Editing a minibinder against a bacterial C40 family peptidase

An arginine stood at the heart of the target site, on a helix that also carried a serine and exposed phenylalanines. The target was a bacterial C40 family peptidase, and the starting design was a 94-residue minibinder with three helices.

Target sequence: MPIKQTILVCAFLLLSIVNAGAEKFSMQAIPEQESIVRFAESFLGTPYVYSGNGERGFDCSGFVHYVYKNFGIEVPRISAAYSGFGQPVSLEDCQKGDIILFTGTNYSRSSVGHVGIIISDRGEPVRFIHSSSSRKNRGVTITDYHNSKYPRRYMGIRRP

Starting design: GDGDGDGDDKEENRRRRAMFYYIIGDLRMEVKQLKEAVKSGDLSKKERKKLEKAIKDMRKRLFKIQDKVNKKPNDKKIEKELDSVADELKRAIQ

This is the structural model for those sequences.
């Protein structure tokens, strides 16, 4: 029954969700950044759509904006506006929920052209979730910062 | 975070929204994994159709719950509706 074994993996994850849901309703404080990252991760594989900011598709800043909007947190809709947004945070101190900024692929070094949400904890190797326009990983995907070409485009991290 | 210091309702709603979006995120991930398992699995046409219908229903229900959380995070029915989606997912796996 290979089909039932595939579905049994989903059953294991379901049991985890039900238990977590029951405990979480009891006024246990869930750090908001944990929820932001969990919600963002639920969009993995959503297509990249130019100027998109809805569940059918996102551009890079549209994805970040959509996620934060659902938490009632205002963030810029366009990438370029992130350079003055929030509090600056170092790569060493970044944590879940921080917004990582990059230049665009048009070689402009003076403006933010790409953004993502950090999903790693402080002190862990930096990982971020983002809606990428790249041909290889088009759509919402997770990138390991140091094992990628993104460090060459790094422009900073903002904490909303 | 920084507590807003304004009425208890605003801070409580922020906590409730965070709680419910954590659960919504988990359920969305589970439904997505079920969708991938159905897509790659060796299922009969009848089994596939039944599971695809359940997946579509659960995604629709999660979207409606998300809208309710956005409009009224203290709505007492949200928890029961999320439990109902989790129950539907459990039944779909059996």
């Amino acid at each position: 029954m290979p089909i039932k074994q595939t579905i049994l993996v989903c059953a294991f994850l379901l049991l985890s969700i039900v238990n977590a849901g029951a405990e979480k309703f009891s006024m246990q404080a869930i750090p908001e950044q944990e929820s932001i990252v969990r919600f963002a991760e639920s969009f993995l594989g959503t297509p990249y759509v130019y100027s998109g900011n809805g569940e059918r598709g996102f551009d890079c800043s549209g994805f970040v904006h959509y996620v934060y909007k659902n938490f009632g947190i205002e963030v810029p809709r366009i990438s370029a506006a992130y350079s003055g947004f929030g509090q600056p945070v170092s790569l060493e101190d970044c944590q879940k929920g921080d917004i990582i900024l990059f230049t665009g692929t048009n070689y402009s070094r003076s403006s933010v052209g790409h953004v993502g949400i950090i999903i790693s904890d402080r002190g862990e190797p930096v990982r971020f979730i983002h809606s990428s326009s790249s041909r290889k990983n088009r759509g919402v995907t997770i990138t390991d910062y140091h094992n990628s070409k993104y460090p060459r485009r790094y422009m900073g991290i903002r904490r909303p | 975070g920084d507590g807003d210091g304004d009425g208890d309702d605003k801070e409580e709603n922020r906590r409730r929204r965070a709680m419910f979006y954590y659960i919504i995120g988990d359920l969305r991930m589970e439904v997505k994994q079920l969708k991938e398992a159905v897509k790659s699995g060796d299922l009969s046409k009848k089994e596939r159709k039944k599971l695809e219908k359940a997946i579509k229903d659960m995604r629709k229900r999660l979207f409606k719950i998300q809208d309710k959380v956005n409009k009224k995070p203290n709505d007492k029915k949200i928890e029961k509706e999320l439990d109902s989606v989790a129950d539907e997912l459990k039944r779909a796996i059996q």

All structures were computed, and every statement about binding is a prediction drawn from a modelled interface, not a measurement. Each candidate was made from the best design so far, the incumbent, and compared with it.

The first candidate carried threonine in place of Ile23, in the binder's first helix, and predicted binding was much weaker. The isoleucine had rested against the target's Gly21 and Phe25, whereas the candidate had no reliable bound arrangement. A smaller, polar side chain probably covered this nonpolar patch poorly.

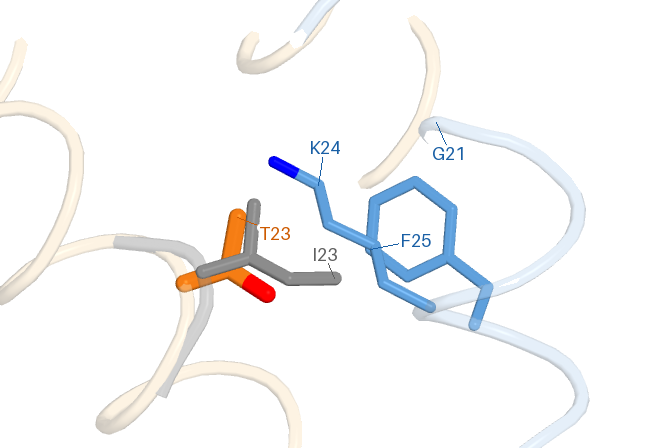
Threonine in place of binder Ile23 near target Gly21, Lys24 and Phe25, with the old side chain gray, the new one orange and target residues blue. Here and below, any dashes link polar atoms that lie close in one sampled model; the text goes by what most predictions agree on, which may be fewer bonds.

Asparagine in place of Gln94, at the binder's C-terminus, left predicted affinity essentially unchanged. The glutamine had made no consistent contact, and the asparagine only grazed the target's Leu8. Packing gains and losses elsewhere apparently balanced, and the edit was not kept.

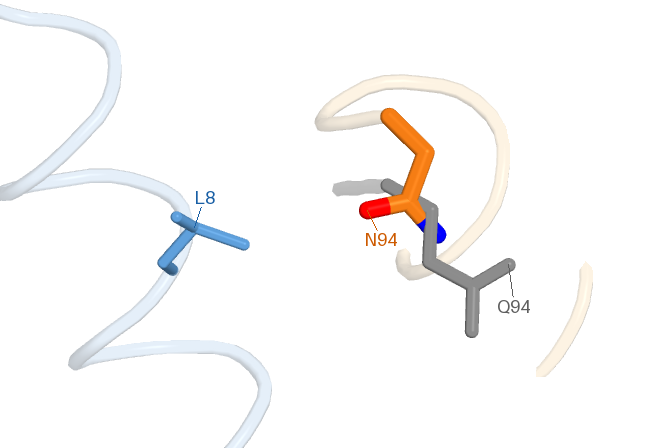
Asparagine in place of binder Gln94, with target Leu8.

With glutamate in place of Lys32, in the first helix, the modelled interface deteriorated sharply. The lysine had hydrogen-bonded to the backbone of the target's Ser42 and Leu44. Glutamate cannot donate such bonds to carbonyl oxygens, which may explain why no dependable complex emerged.

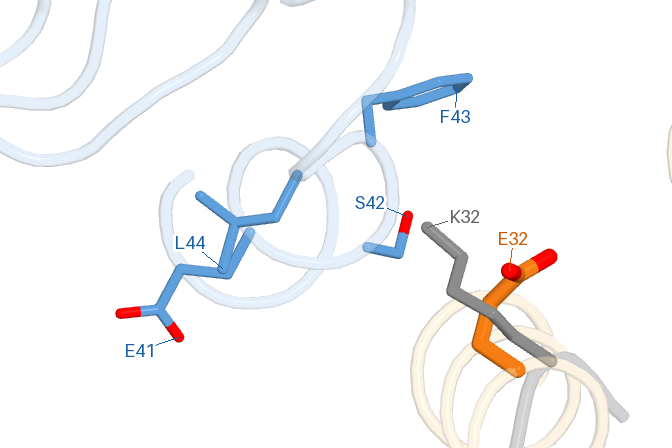
Glutamate in place of binder Lys32, with target Glu41, Ser42, Phe43 and Leu44.

A candidate combining serine in place of Arg28 with glutamine in place of Met29, both in the first helix, underperformed badly in silico. The arginine had hydrogen-bonded to the target's Ser42, lain against Phe43 and formed a salt bridge with Glu55, while the methionine had packed against Glu41 and Ser42. No convincing complex remained. Serine lacks arginine's reach and charge, but neither edit could be blamed alone.

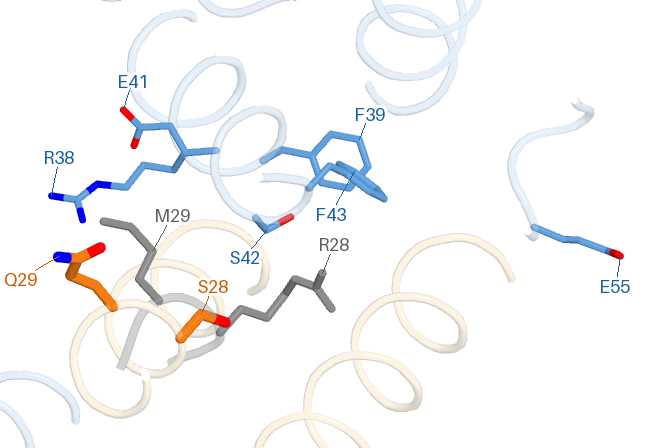
Serine and glutamine in place of binder Arg28 and Met29, with target residues including Glu41, Ser42, Phe43 and Glu55.

Predicted affinity was lower with lysine in place of Glu30, also in the first helix. The glutamate had lain against the target's Leu14 and Ile17; the lysine kept Ile17 but exchanged Leu14 for Leu13. The salt bridge from binder Arg28 to target Glu55 also disappeared, so the charge reversal may have disturbed the wider fit.

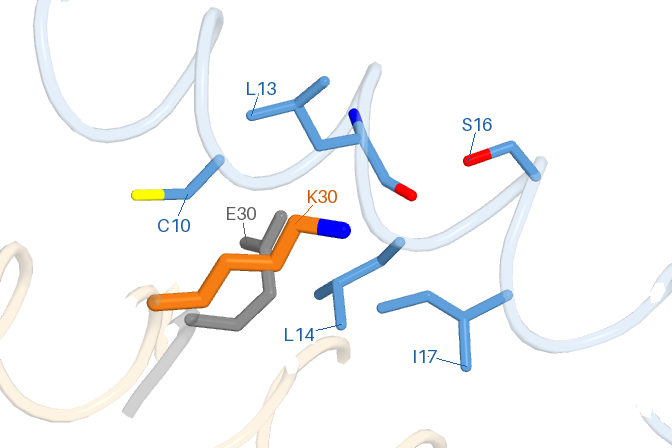
Lysine in place of binder Glu30, with target residues including Leu13, Leu14 and Ile17.

Valine in place of Met29 gave weaker predicted binding. It still touched the target's Ser42 but no longer reached Glu41, and some packing elsewhere was lost. A short, branched side chain, less suited to a helix, seemed a poor substitute for flexible methionine.

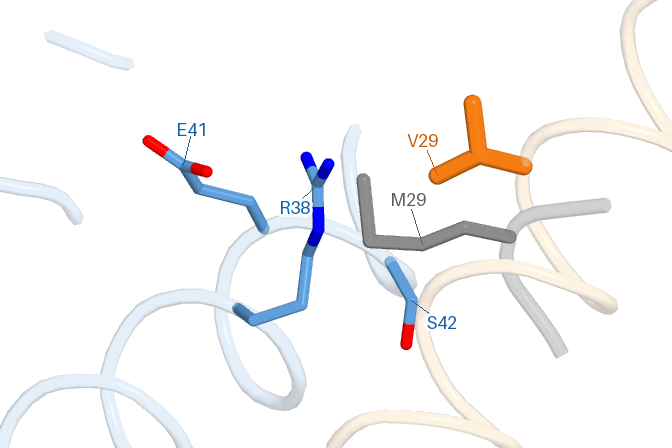
Valine in place of binder Met29, with target Arg38, Glu41 and Ser42.

The candidate with threonine in place of Asp26, in the first helix, outperformed the incumbent in silico. The aspartate had packed against the target's Ile17 and Arg38 and formed a salt bridge with the latter; threonine instead hydrogen-bonded to Arg38. The binder shifted, bringing its Phe63 against the target's Phe43 and taking its Met19 and Phe20 off the target's Phe25. A neutral hydroxyl may have satisfied the arginine at a lower cost in shed water, although the shift could also have contributed. This candidate became the incumbent.

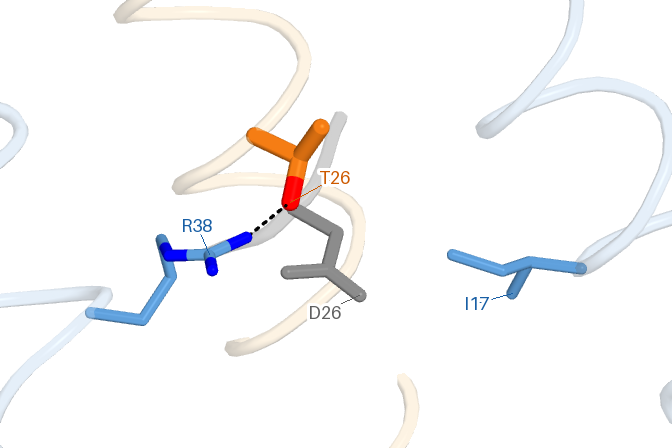
Threonine in place of binder Asp26, with target Ile17 and Arg38.

Glutamate in place of Met29, together with lysine in place of Phe63 in the second helix, made predicted affinity far lower. In the incumbent, the methionine had touched the target's Ser42, and the phenylalanine Phe43 and Glu55. The candidate could not be placed with confidence. Either new charge might have been unwelcome where a nonpolar group had packed, but their effects were inseparable.

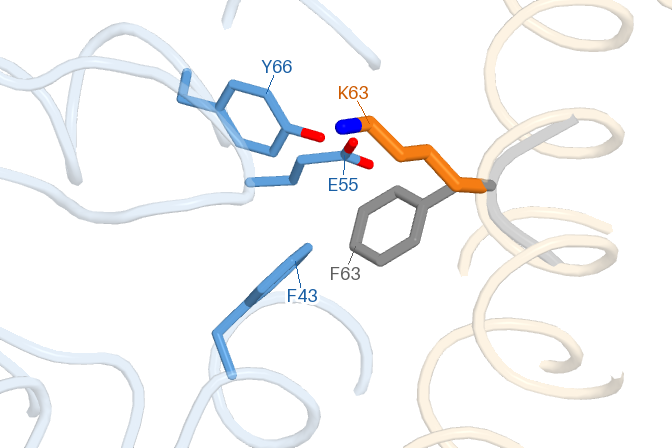
Lysine in place of binder Phe63, laid onto the earlier design's pose, with target Phe43, Glu55 and Tyr66.

The modelled interface improved with leucine in place of Phe63. Unlike the ring, which had met the target's Phe43 and Glu55, leucine made no lasting contact. The binder moved again: its Arg14 and Ala18 packed against the target's Glu32, and its Asn70 replaced its Gln66 as a hydrogen-bond partner of the target's Asn70. The smaller side chain may have let the helices settle differently, though its own contacts did not explain the gain. The edit was carried forward.

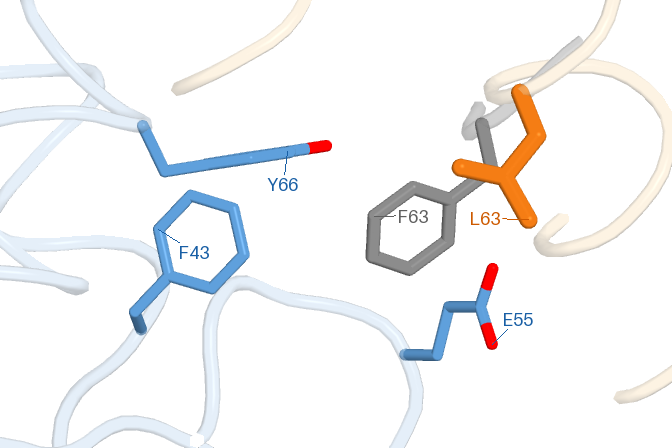
Leucine in place of binder Phe63, with target Phe43, Glu55 and Tyr66.

Pairing glycine in place of Arg28 with histidine in place of Asp83, in the third helix, left predicted binding much weaker. The arginine had packed against the target's Phe39, Ser42 and Phe43 and hydrogen-bonded to Ser42, which glycine merely brushed. Histidine, where aspartate had made no regular contact, met the target's Leu15 and hydrogen-bonded to Asn19. Losing the arginine was the likelier cause, since both candidates lacking it fared poorly, but neither isolated that change.

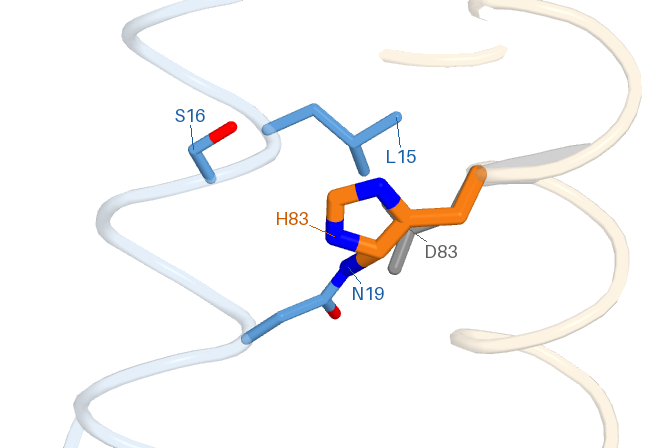
Histidine in place of binder Asp83, with the old binder laid onto the new pose and target Leu15, Ser16 and Asn19 shown.

Glutamate in place of Asp83 performed about as well as the incumbent in silico. The longer acid made only glancing contact with the target's Val18, apparently too little to matter, and aspartate stayed.

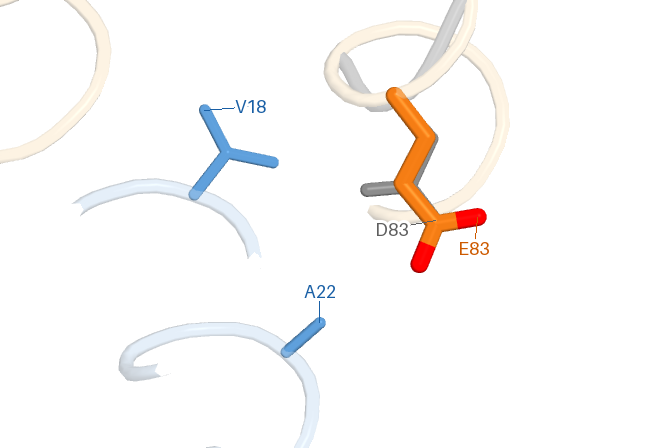
Glutamate in place of binder Asp83, with the old binder laid onto the new pose and target Val18 and Ala22 shown.

With tryptophan in place of Arg14, early in the first helix, predicted affinity was far lower. The arginine had packed against the target's Glu32 and formed a salt bridge with it. A bulky, neutral ring cannot replace that charge pair, plausibly why the model found no secure placement.

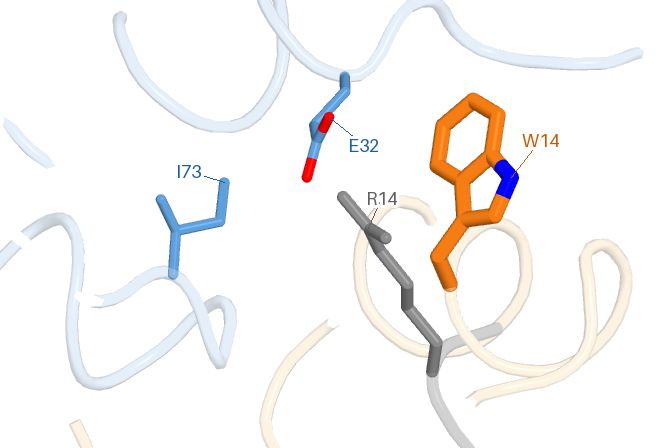
Tryptophan in place of binder Arg14, with target Glu32 and Ile73.

Tryptophan in place of Gln66, in the second helix, caused a large deterioration of the modelled interface. The glutamine had lain against the target's Phe39 and hydrogen-bonded to Tyr66, whereas the candidate yielded no trustworthy complex. The site probably accommodated a slender amide better than a rigid double ring.

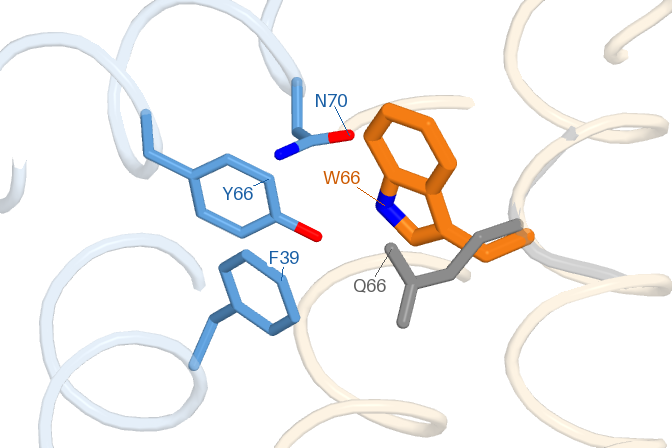
Tryptophan in place of binder Gln66, laid onto the earlier design's pose, with target Phe39, Tyr66 and Asn70.

Predicted binding was stronger with methionine in place of Tyr21, in the first helix, and alanine in place of Asn70, in the second. Both old side chains had hydrogen-bonded to the target's Asn70. Methionine preserved the tyrosine's packing against the target's Phe39, Asn70 and Phe71, and alanine rested against that same asparagine. The binder's Gln66 now packed against it and hydrogen-bonded to it, suggesting that the smaller neighbours had made room. Neither edit could be credited alone, and both were kept.

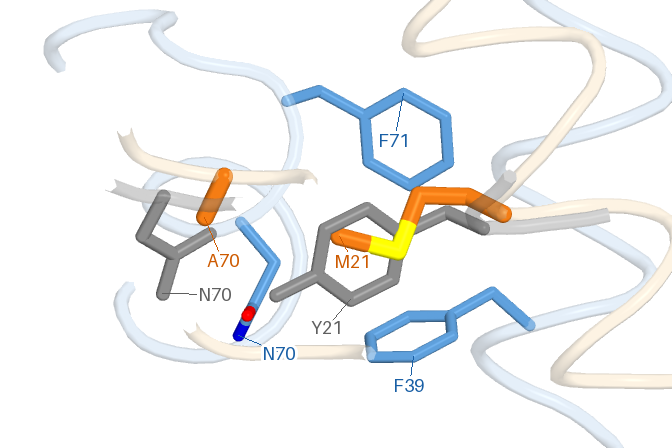
Methionine and alanine in place of binder Tyr21 and Asn70, with target Phe39, Asn70 and Phe71.

Asparagine in place of Gln33, in the first helix, made no appreciable difference to predicted affinity. The glutamine had no persistent partner, and asparagine scarcely reached the target's Cys10. A salt bridge appeared between binder Glu47 and target Lys4 without evident benefit, and the incumbent stood.

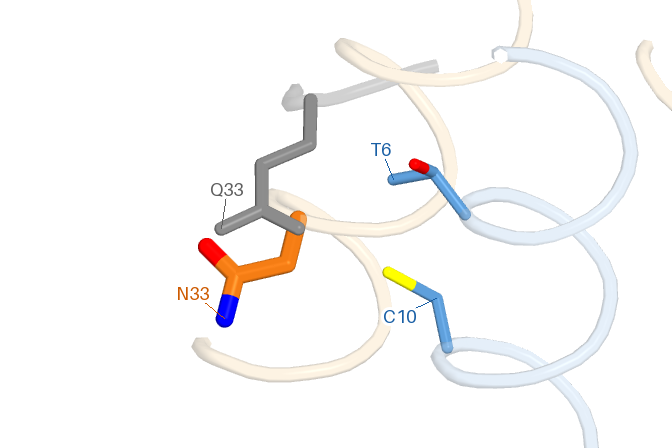
Asparagine in place of binder Gln33, with target Thr6 and Cys10.

The best design overall carried Met21, Thr26, Leu63 and Ala70. Its interface was modelled with confidence, and its predicted binding was far stronger than that of the starting design.

Final design: GDGDGDGDDKEENRRRRAMFMYIIGTLRMEVKQLKEAVKSGDLSKKERKKLEKAIKDMRKRLLKIQDKVAKKPNDKKIEKELDSVADELKRAIQ

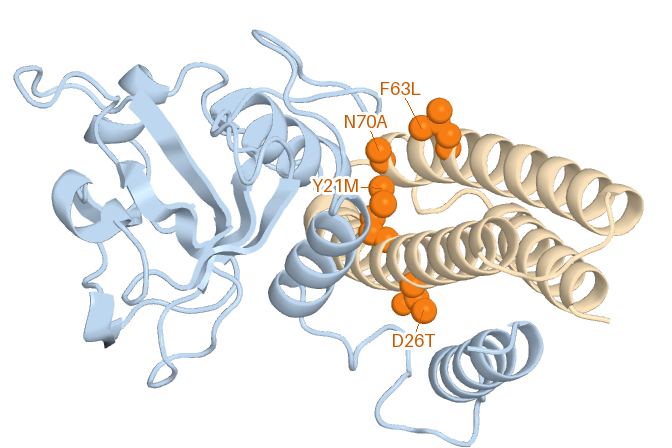
The final complex, with the target pale blue, the binder pale orange and side chains that differ from the start as orange spheres.

For this target, the predictions favored an interface carried mainly by the binder's first helix. They favored long, positively charged side chains at Arg14, facing the target's Glu32; at Lys32, reaching the backbone of the target's Ser42 and Leu44; and probably at Arg28, spanning the target's Ser42, Phe43 and Glu55. The target's Arg38 was better served by neutral Thr26 than by aspartate, with binder Tyr22 also hydrogen-bonding to it. Around the target's Phe39, Tyr66, Asn70 and Phe71, the preferred arrangement was the amide of binder Gln66 flanked by nonpolar Met21 and small Ala70. Binder positions 23, 29 and 63 suited isoleucine, methionine and leucine, respectively. The predictions argued against reversing the charge at binder position 30 or 32, shortening the side chain at 23 or 29, and placing tryptophan at 14 or 66, while conservative edits at 33, 83 and 94 offered nothing.